Reshaping a minibinder against inositol 2-dehydrogenase

Our target is a bacterial inositol 2-dehydrogenase: MRGDSERIAVGVVGTGGMGGMHAENLHFRVPGARLVAVADLDTRRAGGVAERSGAEVFEDGFDLIRSDRVEAVVIASPDPTHAPLVLECLKNEKPVLCEKPLADSADAARKVVEAEVELGRKLVQVGFMRRYDPQHVAVKEAVASGAVGAPVLFRGWHRNADIEPGITSEWVVINATIHDIDSARWFIEEEIEEVYVRGMNTAPKLGANVWDLQLIQFTTAGGRLGSIETNVVSGYGYEVGVEIVGERGTVQVPPLSGAIVRRGFAASQRIEDGWLARFHAAYVIEMQGWVGALLRGEAPAGPDAWDGYASLVVADACIASLRSGAPQKVETLEPPTLYRRDVEVTG

Our starting design is a 91-residue minibinder: MRKILDSSVKLSKDQMTVEKNDDYYLVYVDLDDLKFEGDDKPYDFQFVFVLEKDGDDFKLSSAGADRYSKSDISKDFIEHIFQQILEFLKS

In silico complex, binder last:
């Protein structure tokens, strides 16, 4: 039986495509949550999202965060607003799940890390939903169990069917490749120390100087290798792949998982058209996990503010590489004690 | 990398919406008919400018459209709009 006292009162800032999905999931698919507030400059859009839940509509995200009705916050507003809104959540000591990227620069994300360290406890989770995808989890479990030995090579590919004009080569890194950077860090469990980015324009509509196809090579502090292909105008559909090559074997996310239809001496599989469909389960599991931890009185267990910051430091090096045409060193990072893994306590 | 060709855009106050706390102003700006280098098609964008308070003044912390970042817009254009925002906030 669910009562309001047994649920976390959640507000959502930003009600576009991502925020609307999160609001819907919180209301319908996260039993430990109650959607109590939404905020958007476009109050008509917010009102539409709020209608089925009865959530209060705010024009101002800061007002939502300060509201006594709101116990925890999801941020899905434009990237530049992430750090200021997260900092307001920290000031009000409210747990926050902030969509990736944590900020629109490593410097802005560093301010979030510093504020959280000063507070002395973890309240921030970053929306790297691939860490909750069942197929990615299976790869992580295989690597962590030692089934393939220690990882030696990460291979990732990230393909969007299409993208609206007005993006830059740098946008591709910050908004698309950032997921693959986080996955690499998550699977290898080592920091990336050097990157090299090459690319080209394949889509005239984006302008000749936009590298919609990028290849990223990297090395880690422990000497592991990696590559990432990012292609935001693949033309055929949405696909995300990962292969981890280990000392004794490999494990991968299967490239496609849809039903195989055989007819007329041919076989076909449907390819998803976007991330919302491909990662629907991941987004639900992510939100269930976040709310579950809050109900148990635990710090958010997912990707933390350090993961958000560290991924942006790598992204900045990728941008430096694509601009210079040369490999770039990634700033060496020393995590504050707050973000270090707990040591096993002997019994 | 990509630049807006027309840096003469004049902002009017009814194109601005401001959200704020003790440290930040989030200034949303609706800009129409923007053109990028190498593209003849005009675009309408809503930008957000993140202003950090600096005593009685402001420092521009960040700017971008709702799906795009500061790095896809020329520095001169961003500075041009930022100065107009400051004029409205000081008036």
């Amino acid at each position: 039986m669910r009562g309001d006292s047994e649920r976390i009162a959640v507000g959502v800032v930003g009600t576009g495509g991502m925020g609307g999905m999160h609001a819907e999931n919180l209301h319908f698919r996260v039993p430990g949550a109650r959607l109590v507030a939404v905020a958007d400059l476009d109050t008509r859009r917010a009102g539409g999202v709020a209608e089925r839940s009865g959530a209060e509509v705010f024009e101002d995200g800061f007002d939502l965060i300060r509201s006594d009705r709101v116990e925890a916050v999801v941020i899905a507003s434009p990237d530049p607003t992430h750090a200021p809104l997260v900092l307001e959540c920290l000031k009000n000591e409210k747990p926050v799940l902030c969509e990736k990227p944590l900020a629109d620069s490593a410097d802005a994300a560093r301010k979030v890390v510093e504020a959280e360290v000063e507070l002395g406890r973890k309240l921030v989770q970053v929306g790297f939903m691939r860490r909750y995808d069942p197929q990615h989890v299976a790869v992580k479990e295989a690597v962590a169990s030692g089934a393939v030995g220690a990882p030696v090579l990460f291979r990732g590919w990230h393909r969007n069917a299409d993208i609206e004009p007005g993006i830059t080569s740098e946008w591709v890194v910050i908004n698309a490749t950032i997921h693959d950077i986080d996955s690499a860090r998550w699977f290898i469990e080592e920091e990336i120390e050097e990157v090299y980015v090459r690319g080209m324009n394949t889509a005239p509509k984006l302008g000749a100087n936009v590298w919609d196809l990028q290849l990223i090579q990297f090395t880690t502090a422990g000497g592991r290798l990696g590559s990432i292909e990012t292609n935001v105008v693949s033309g055929y559909g949405y696909e995300v792949g990962v292969e981890i090559v280990g000392e004794r074997g490999t494990v991968q996310v299967p490239p496609l998982s849809g039903a195989i239809v055989r007819r007329g001496f041919a076989a076909s599989q449907r390819i998803e058209d976007g991330w919302l469909a491909r990662f629907h389960a991941a987004y639900v599991i992510e939100m269930q996990g976040w709310v579950g931890a809050l109900l148990r009185g635990e710090a958010p267990a997912g990707p933390d503010a350090w993961d958000g910051y560290a991924s942006l430091v790598v992204a900045d090096a990728c941008i430096a590489s694509l601009r210079s045409g040369a490999p770039q060193k990634v700033e060496t990072l020393e995590p504050p004690t707050l973000y270090r893994r707990d040591v096993e306590v002997t019994g | 990398m990509r630049k807006i060709l027309d840096s003469s855009v004049k902002l009017s106050k009814d194109q601005m919406t401001v959200e704020k706390n003790d440290d930040y102003y989030l200034v949303y700006v609706d800009l129409d008919d923007l053109k990028f280098e190498g593209d003849d098609k005009p675009y309408d964008f809503q930008f957000v400018f993140v202003l950090e308070k600096d005593g009685d003044d402001f420092k521009l912390s960040s700017a971008g459209a709702d799906r795009y970042s500061k790095s896809d817009i020329s520095k001169d254009f961003i500075e041009h709009i930022f100065q107009q925002i400051l004029e409205f906030l000081k008036s």

The binder lays its strands across a largely nonpolar patch formed by the target's Leu41, Phe62, Pro80, Thr81, Pro84 and Leu87. Around this patch the target carries charges, including Glu59, Asp60, Glu88, Lys91, Asp104 and Lys111, while binder loops reach toward its stretch from Glu164 to Trp171.

Every structure and every effect on binding here is computed, not measured. Each candidate makes one or more swaps in the template, meaning the best design so far, and is compared with it.

If we edit the binder by Thr17Lys/Glu19Gln/Lys70Gly, it is predicted to bind more strongly. Lys17 still rests on the target's Leu41 and adds a salt bridge to Glu59. Glu19 sat beside the target's like-charged Asp60; neutral Gln19 keeps the packing on Asp60 and Phe62 and hydrogen-bonds to the backbone of Glu59. Position 70 makes no steady contact either way. Better charge matching is a likely explanation, though no swap is isolated. This becomes the template.

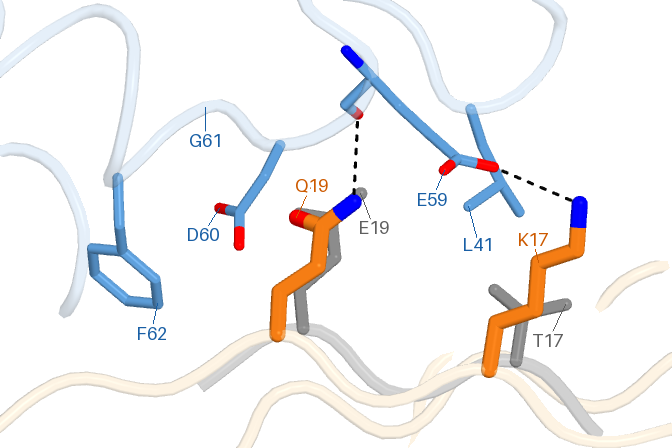
Glu19Gln and Thr17Lys near the target's Leu41, Glu59, Asp60 and Phe62, with old side chains gray, new ones orange and target residues blue. These views use one predicted model apiece and draw its polar contacts as dashes; the text counts only contacts that most of the models share.

The Ser62Lys variant is a worse predicted binder than the template. The binder's Ser62, on strand 4, hydrogen-bonds to the target's Asp104. Lysine packs against that aspartate without forming a salt bridge and bonds to the target's Ser105 instead. A short hydroxyl seems to fit better.

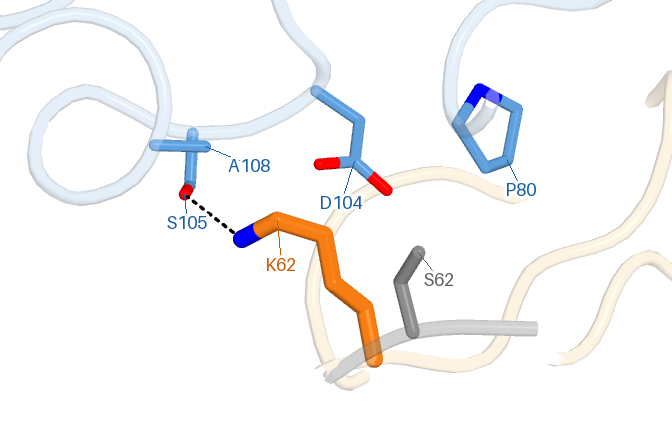
Ser62Lys beside the target's Asp104 and Ser105.

With Asn21Leu, modelled binding weakens sharply. In the loop after strand 1, Asn21 packs on the target's Phe62 and hydrogen-bonds to Glu88. Leucine keeps only the Phe62 contact, and the binder's Gln19 also loses its backbone bond. The polar amide appears to matter.

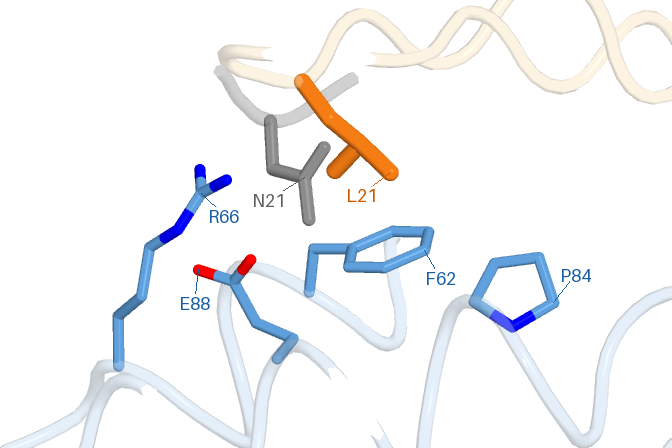
Asn21Leu near the target's Phe62 and Glu88.

Apply Lys20Met/Asn21Asp/Leu26Met, and we expect much weaker binding. Position 20 only grazes the target in either form, and Met26 trades the target's Pro84 for Leu85. Asp21 has nearly the shape of asparagine, but replaces the hydrogen bond to the target's Glu88 with a like charge. That repulsion is my main suspect among the three changes.

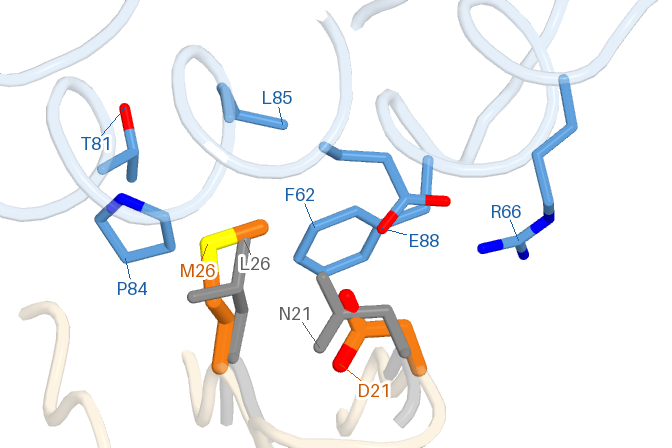
Leu26Met and Asn21Asp with the target's Phe62, Pro84, Leu85 and Glu88.

The candidate Leu26Phe/Val50Leu/Asp72Ala is predicted to bind about as well as the template. Phe26 extends its packing to the target's Leu85, Leu50 moves from Pro80 to Pro84, and Ala72 still touches Thr168 but cannot keep the hydrogen bond. Gains and losses may cancel, and the template stays.

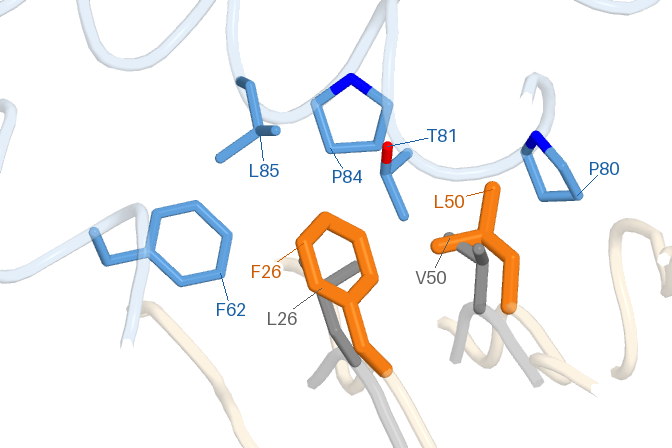
Leu26Phe and Val50Leu over the target's Phe62, Pro80, Pro84 and Leu85.

With Asn21Leu/Tyr24Phe/Arg67Ser, predicted binding falls steeply. The original residues touch the target's Phe62 and Glu88, Pro84 and Leu87, and Glu164, respectively. The variant finds no reliable placement, so we cannot read new contacts. Asn21Leu was very costly alone, which leaves the other two swaps unjudged.

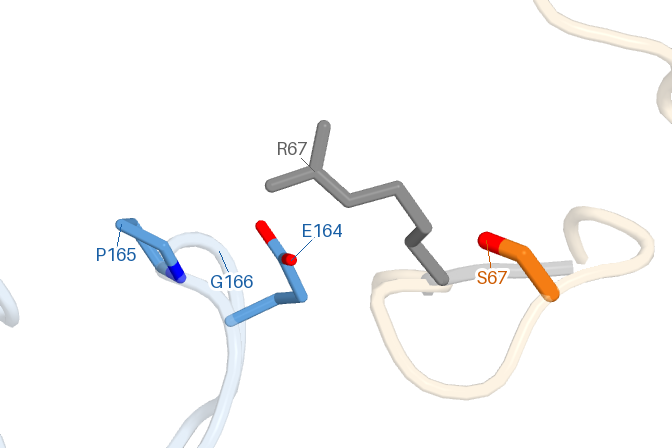
Arg67Ser near the target's Glu164, with the variant laid onto the earlier design's pose.

If we make Lys20Ala/Tyr24Ile/Tyr28Arg, the binder is expected to hold about as strongly. Ala20 bonds through its backbone to the target's Asp60. Ile24 keeps Pro84 but loses Leu87, and Arg28 stays on Leu41 while approaching the like-charged Arg45. The binder's Lys17 gives up its salt bridge for a bond to the target's backbone, so this edge seems to accept alternative arrangements. We keep the template.

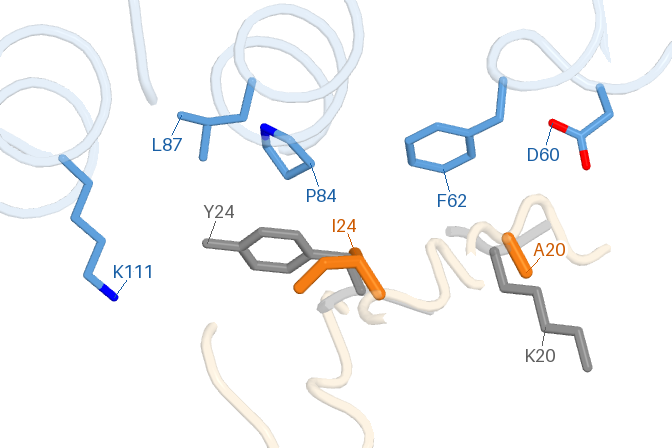
Tyr24Ile and Lys20Ala with the target's Asp60, Pro84 and Leu87.

The Tyr68Asn variant comes out as a better binder in the prediction. Tyrosine lay against the target's Gly166, whereas asparagine packs on Trp171. The binder's Ser71 and Asp72 now form backbone-to-backbone hydrogen bonds with Gly166, although its Arg67 loses the salt bridge to Glu164. Removing the ring probably lets the two backbones meet. This is our new template.

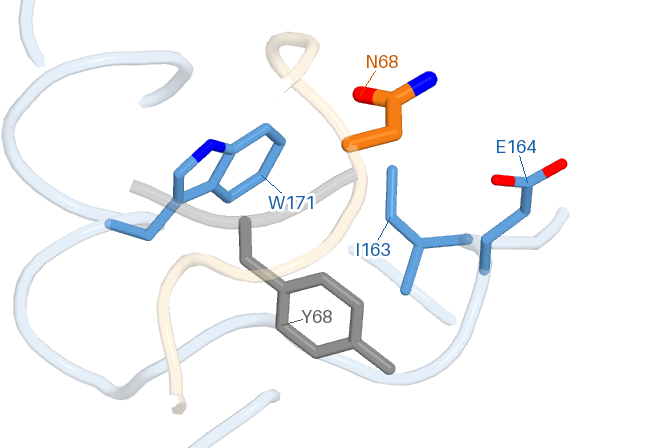
Tyr68Asn near the target's Glu164 and Trp171, with the old binder laid onto the new pose.

With Lys17Glu/Lys20His/Leu26Ile, computed binding weakens. Glu17 turns the salt bridge with the target's Glu59 into a meeting of like charges. His20 stays marginal, and Ile26 exchanges the target's Pro84 for Leu85. The charge reversal is a plausible cause, but the binder's Asp72 also lets go of Gly166.

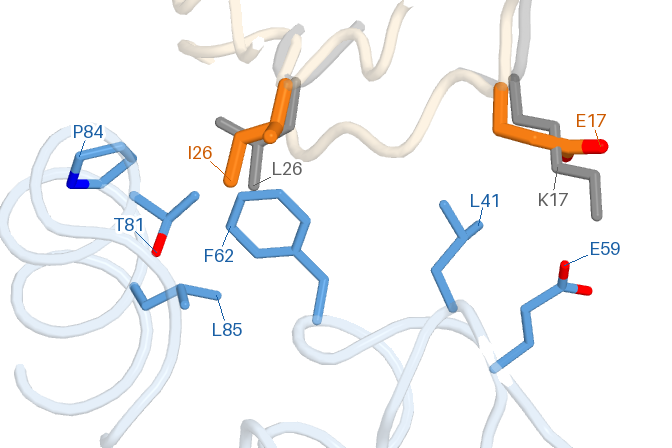
Leu26Ile and Lys17Glu with the target's Glu59, Phe62, Pro84 and Leu85.

Introduce Phe88Leu, and predicted binding is about as strong as before. Neither residue, in the binder's helix, makes steady contact with the target. The binder's Arg67 regains its bridge to Glu164 without evident benefit, and the swap is not kept.

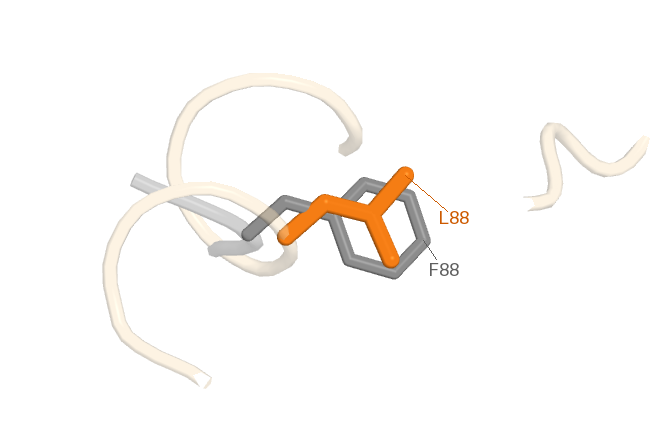
Phe88Leu, with no target residue close enough to draw.

The Ser71Ala candidate is modelled as a worse binder than the template. Ser71 packs on the target's Trp171 and bonds to the backbone of Gly166 through both its hydroxyl and its own backbone. Alanine makes no steady contact, and the neighbouring Asp72 loses Gly166 too. One hydroxyl apparently helps hold this whole loop in place.

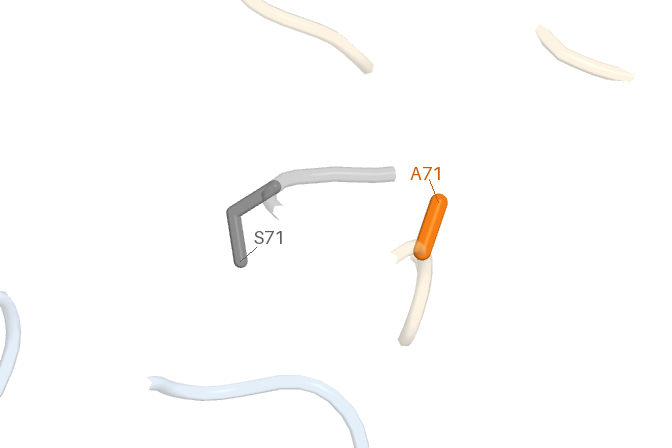
Ser71Ala, with the old binder laid onto the new pose and no target residue close enough to draw.

With Lys17Ala/Gln19Asn/Arg67Tyr, binding is predicted to weaken. Ala17 still touches the target's Leu41 but cannot bridge to Glu59. Asn19, one carbon shorter than glutamine, keeps Asp60 yet loses Phe62 and the bond to the Glu59 backbone. Tyr67 merely brushes the target's Glu164, where arginine had no steady contact. The backbone pairing with Gly166 also goes, so the blame may be shared.

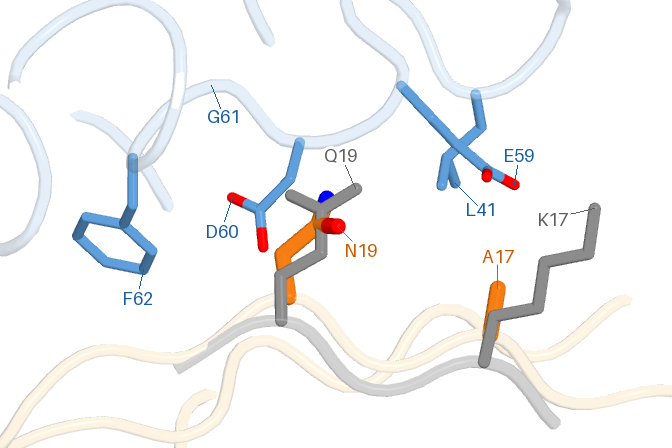
Gln19Asn and Lys17Ala with the target's Leu41, Glu59, Asp60 and Phe62.

If the swap is Ser69Thr, we expect much the same binding strength. Serine hardly reaches the target's loop, and threonine, with its extra methyl, packs on Glu164. That small contact seems to add little, so the template stands.

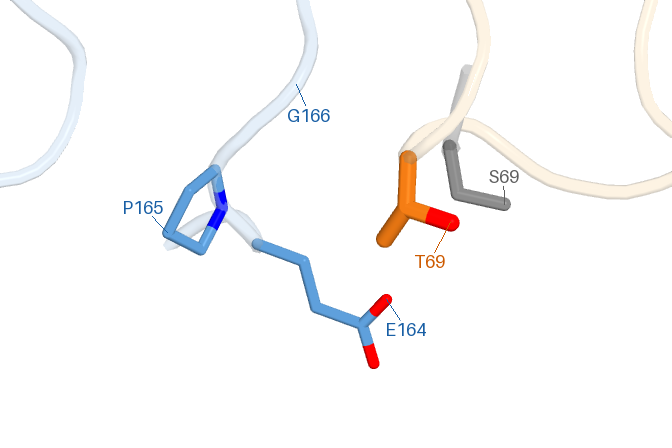
Ser69Thr beside the target's Glu164, Pro165 and Gly166.

The Arg2Asn/Asp22Ser/Glu52Gln variant is a poorer predicted binder. Arg2 scarcely met the target, and Asn2 finds the backbone of its Leu206. But two salt bridges disappear: Ser22 only hydrogen-bonds to the target's Lys91, and Gln52 barely reaches Lys111. Losing these acids, along with the backbone bond from the binder's Ser71 to Gly166, probably outweighs the gain.

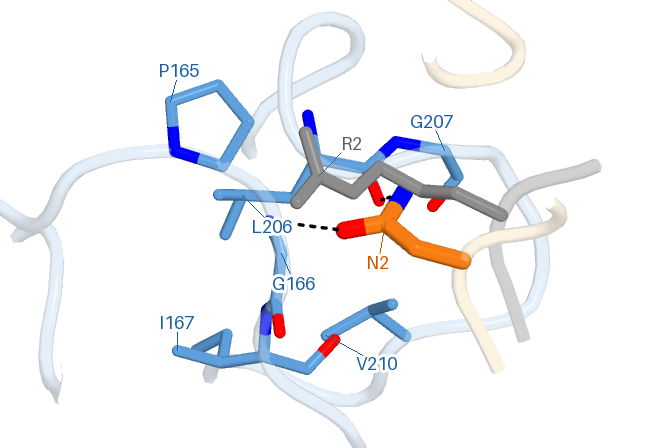
Arg2Asn near the target's Gly166 and Leu206, with the old binder laid onto the new pose.

With Asp22Leu, modelled binding drops a long way. The salt bridge to the target's Lys91 gives way to a glancing contact, and leucine offers that charge no partner. The distant backbone bonds to the target's Gly166 vanish as well, for reasons the contacts do not reveal.

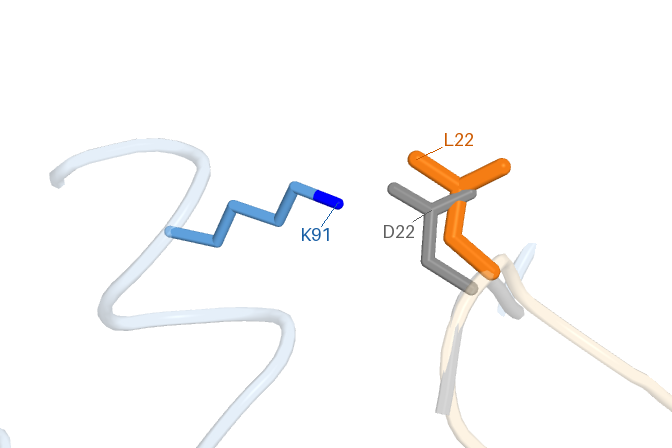
Asp22Leu beside the target's Lys91.

Make Val50Trp, and the binder is predicted to bind less strongly. Valine, on strand 3, sits on the target's Pro80. Tryptophan reaches Ala83, Pro84, Leu87 and Lys111, but the pose shifts, and the binder's Lys17, Tyr24 and Leu26 each lose a packing partner. The ring seems too large to leave the strands seated as they were.

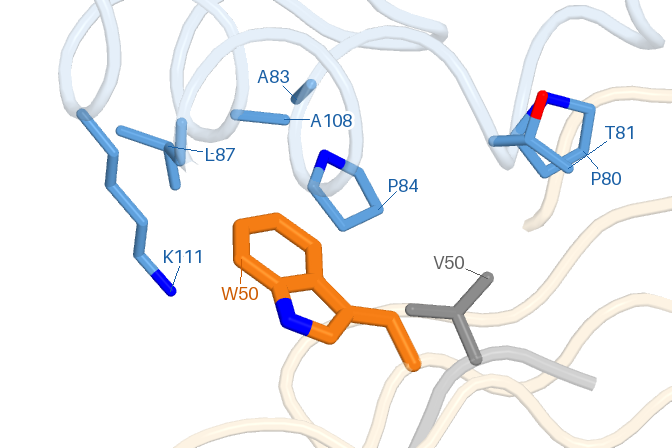
Val50Trp among the target's Pro80, Ala83, Pro84, Leu87 and Lys111.

The best design overall therefore carries Thr17Lys/Glu19Gln/Tyr68Asn/Lys70Gly. It has a confidently modelled interface and is predicted to bind far better than the start.

Here is its sequence: MRKILDSSVKLSKDQMKVQKNDDYYLVYVDLDDLKFEGDDKPYDFQFVFVLEKDGDDFKLSSAGADRNSGSDISKDFIEHIFQQILEFLKS

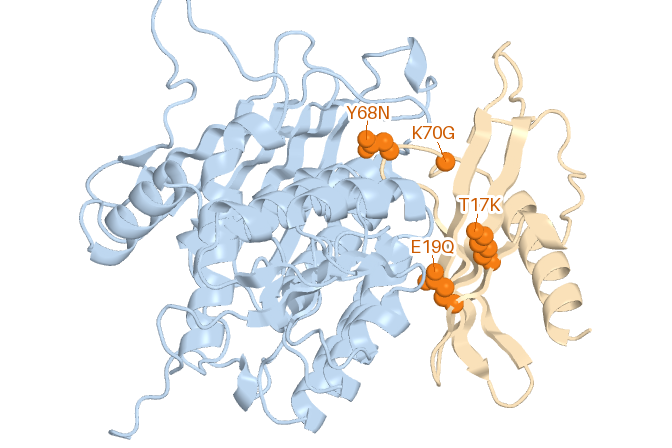
The final complex, with the target pale blue, the binder pale orange and side chains that differ from the start as orange spheres.

So what does this target want? The predictions favor nonpolar packing from binder positions 24, 26, 28, 48 and 50 across its central patch, with some latitude in shape but less bulk than tryptophan at 50. At the rim, the clearest preferences are Asn21 for the target's Glu88, Asp22 for Lys91 and Ser62 for Asp104. With less certainty, since they changed only in combination, the predictions favor Lys17 and Gln19 facing the target's Glu59 and Asp60, and Glu52 facing Lys111. In the binder's loop, they favor asparagine over tyrosine at 68 and serine at 71, allowing backbone pairing with the target's Gly166. They argue against leucine at 21 or 22, a long lysine at 62, and acids placed against the target's acids.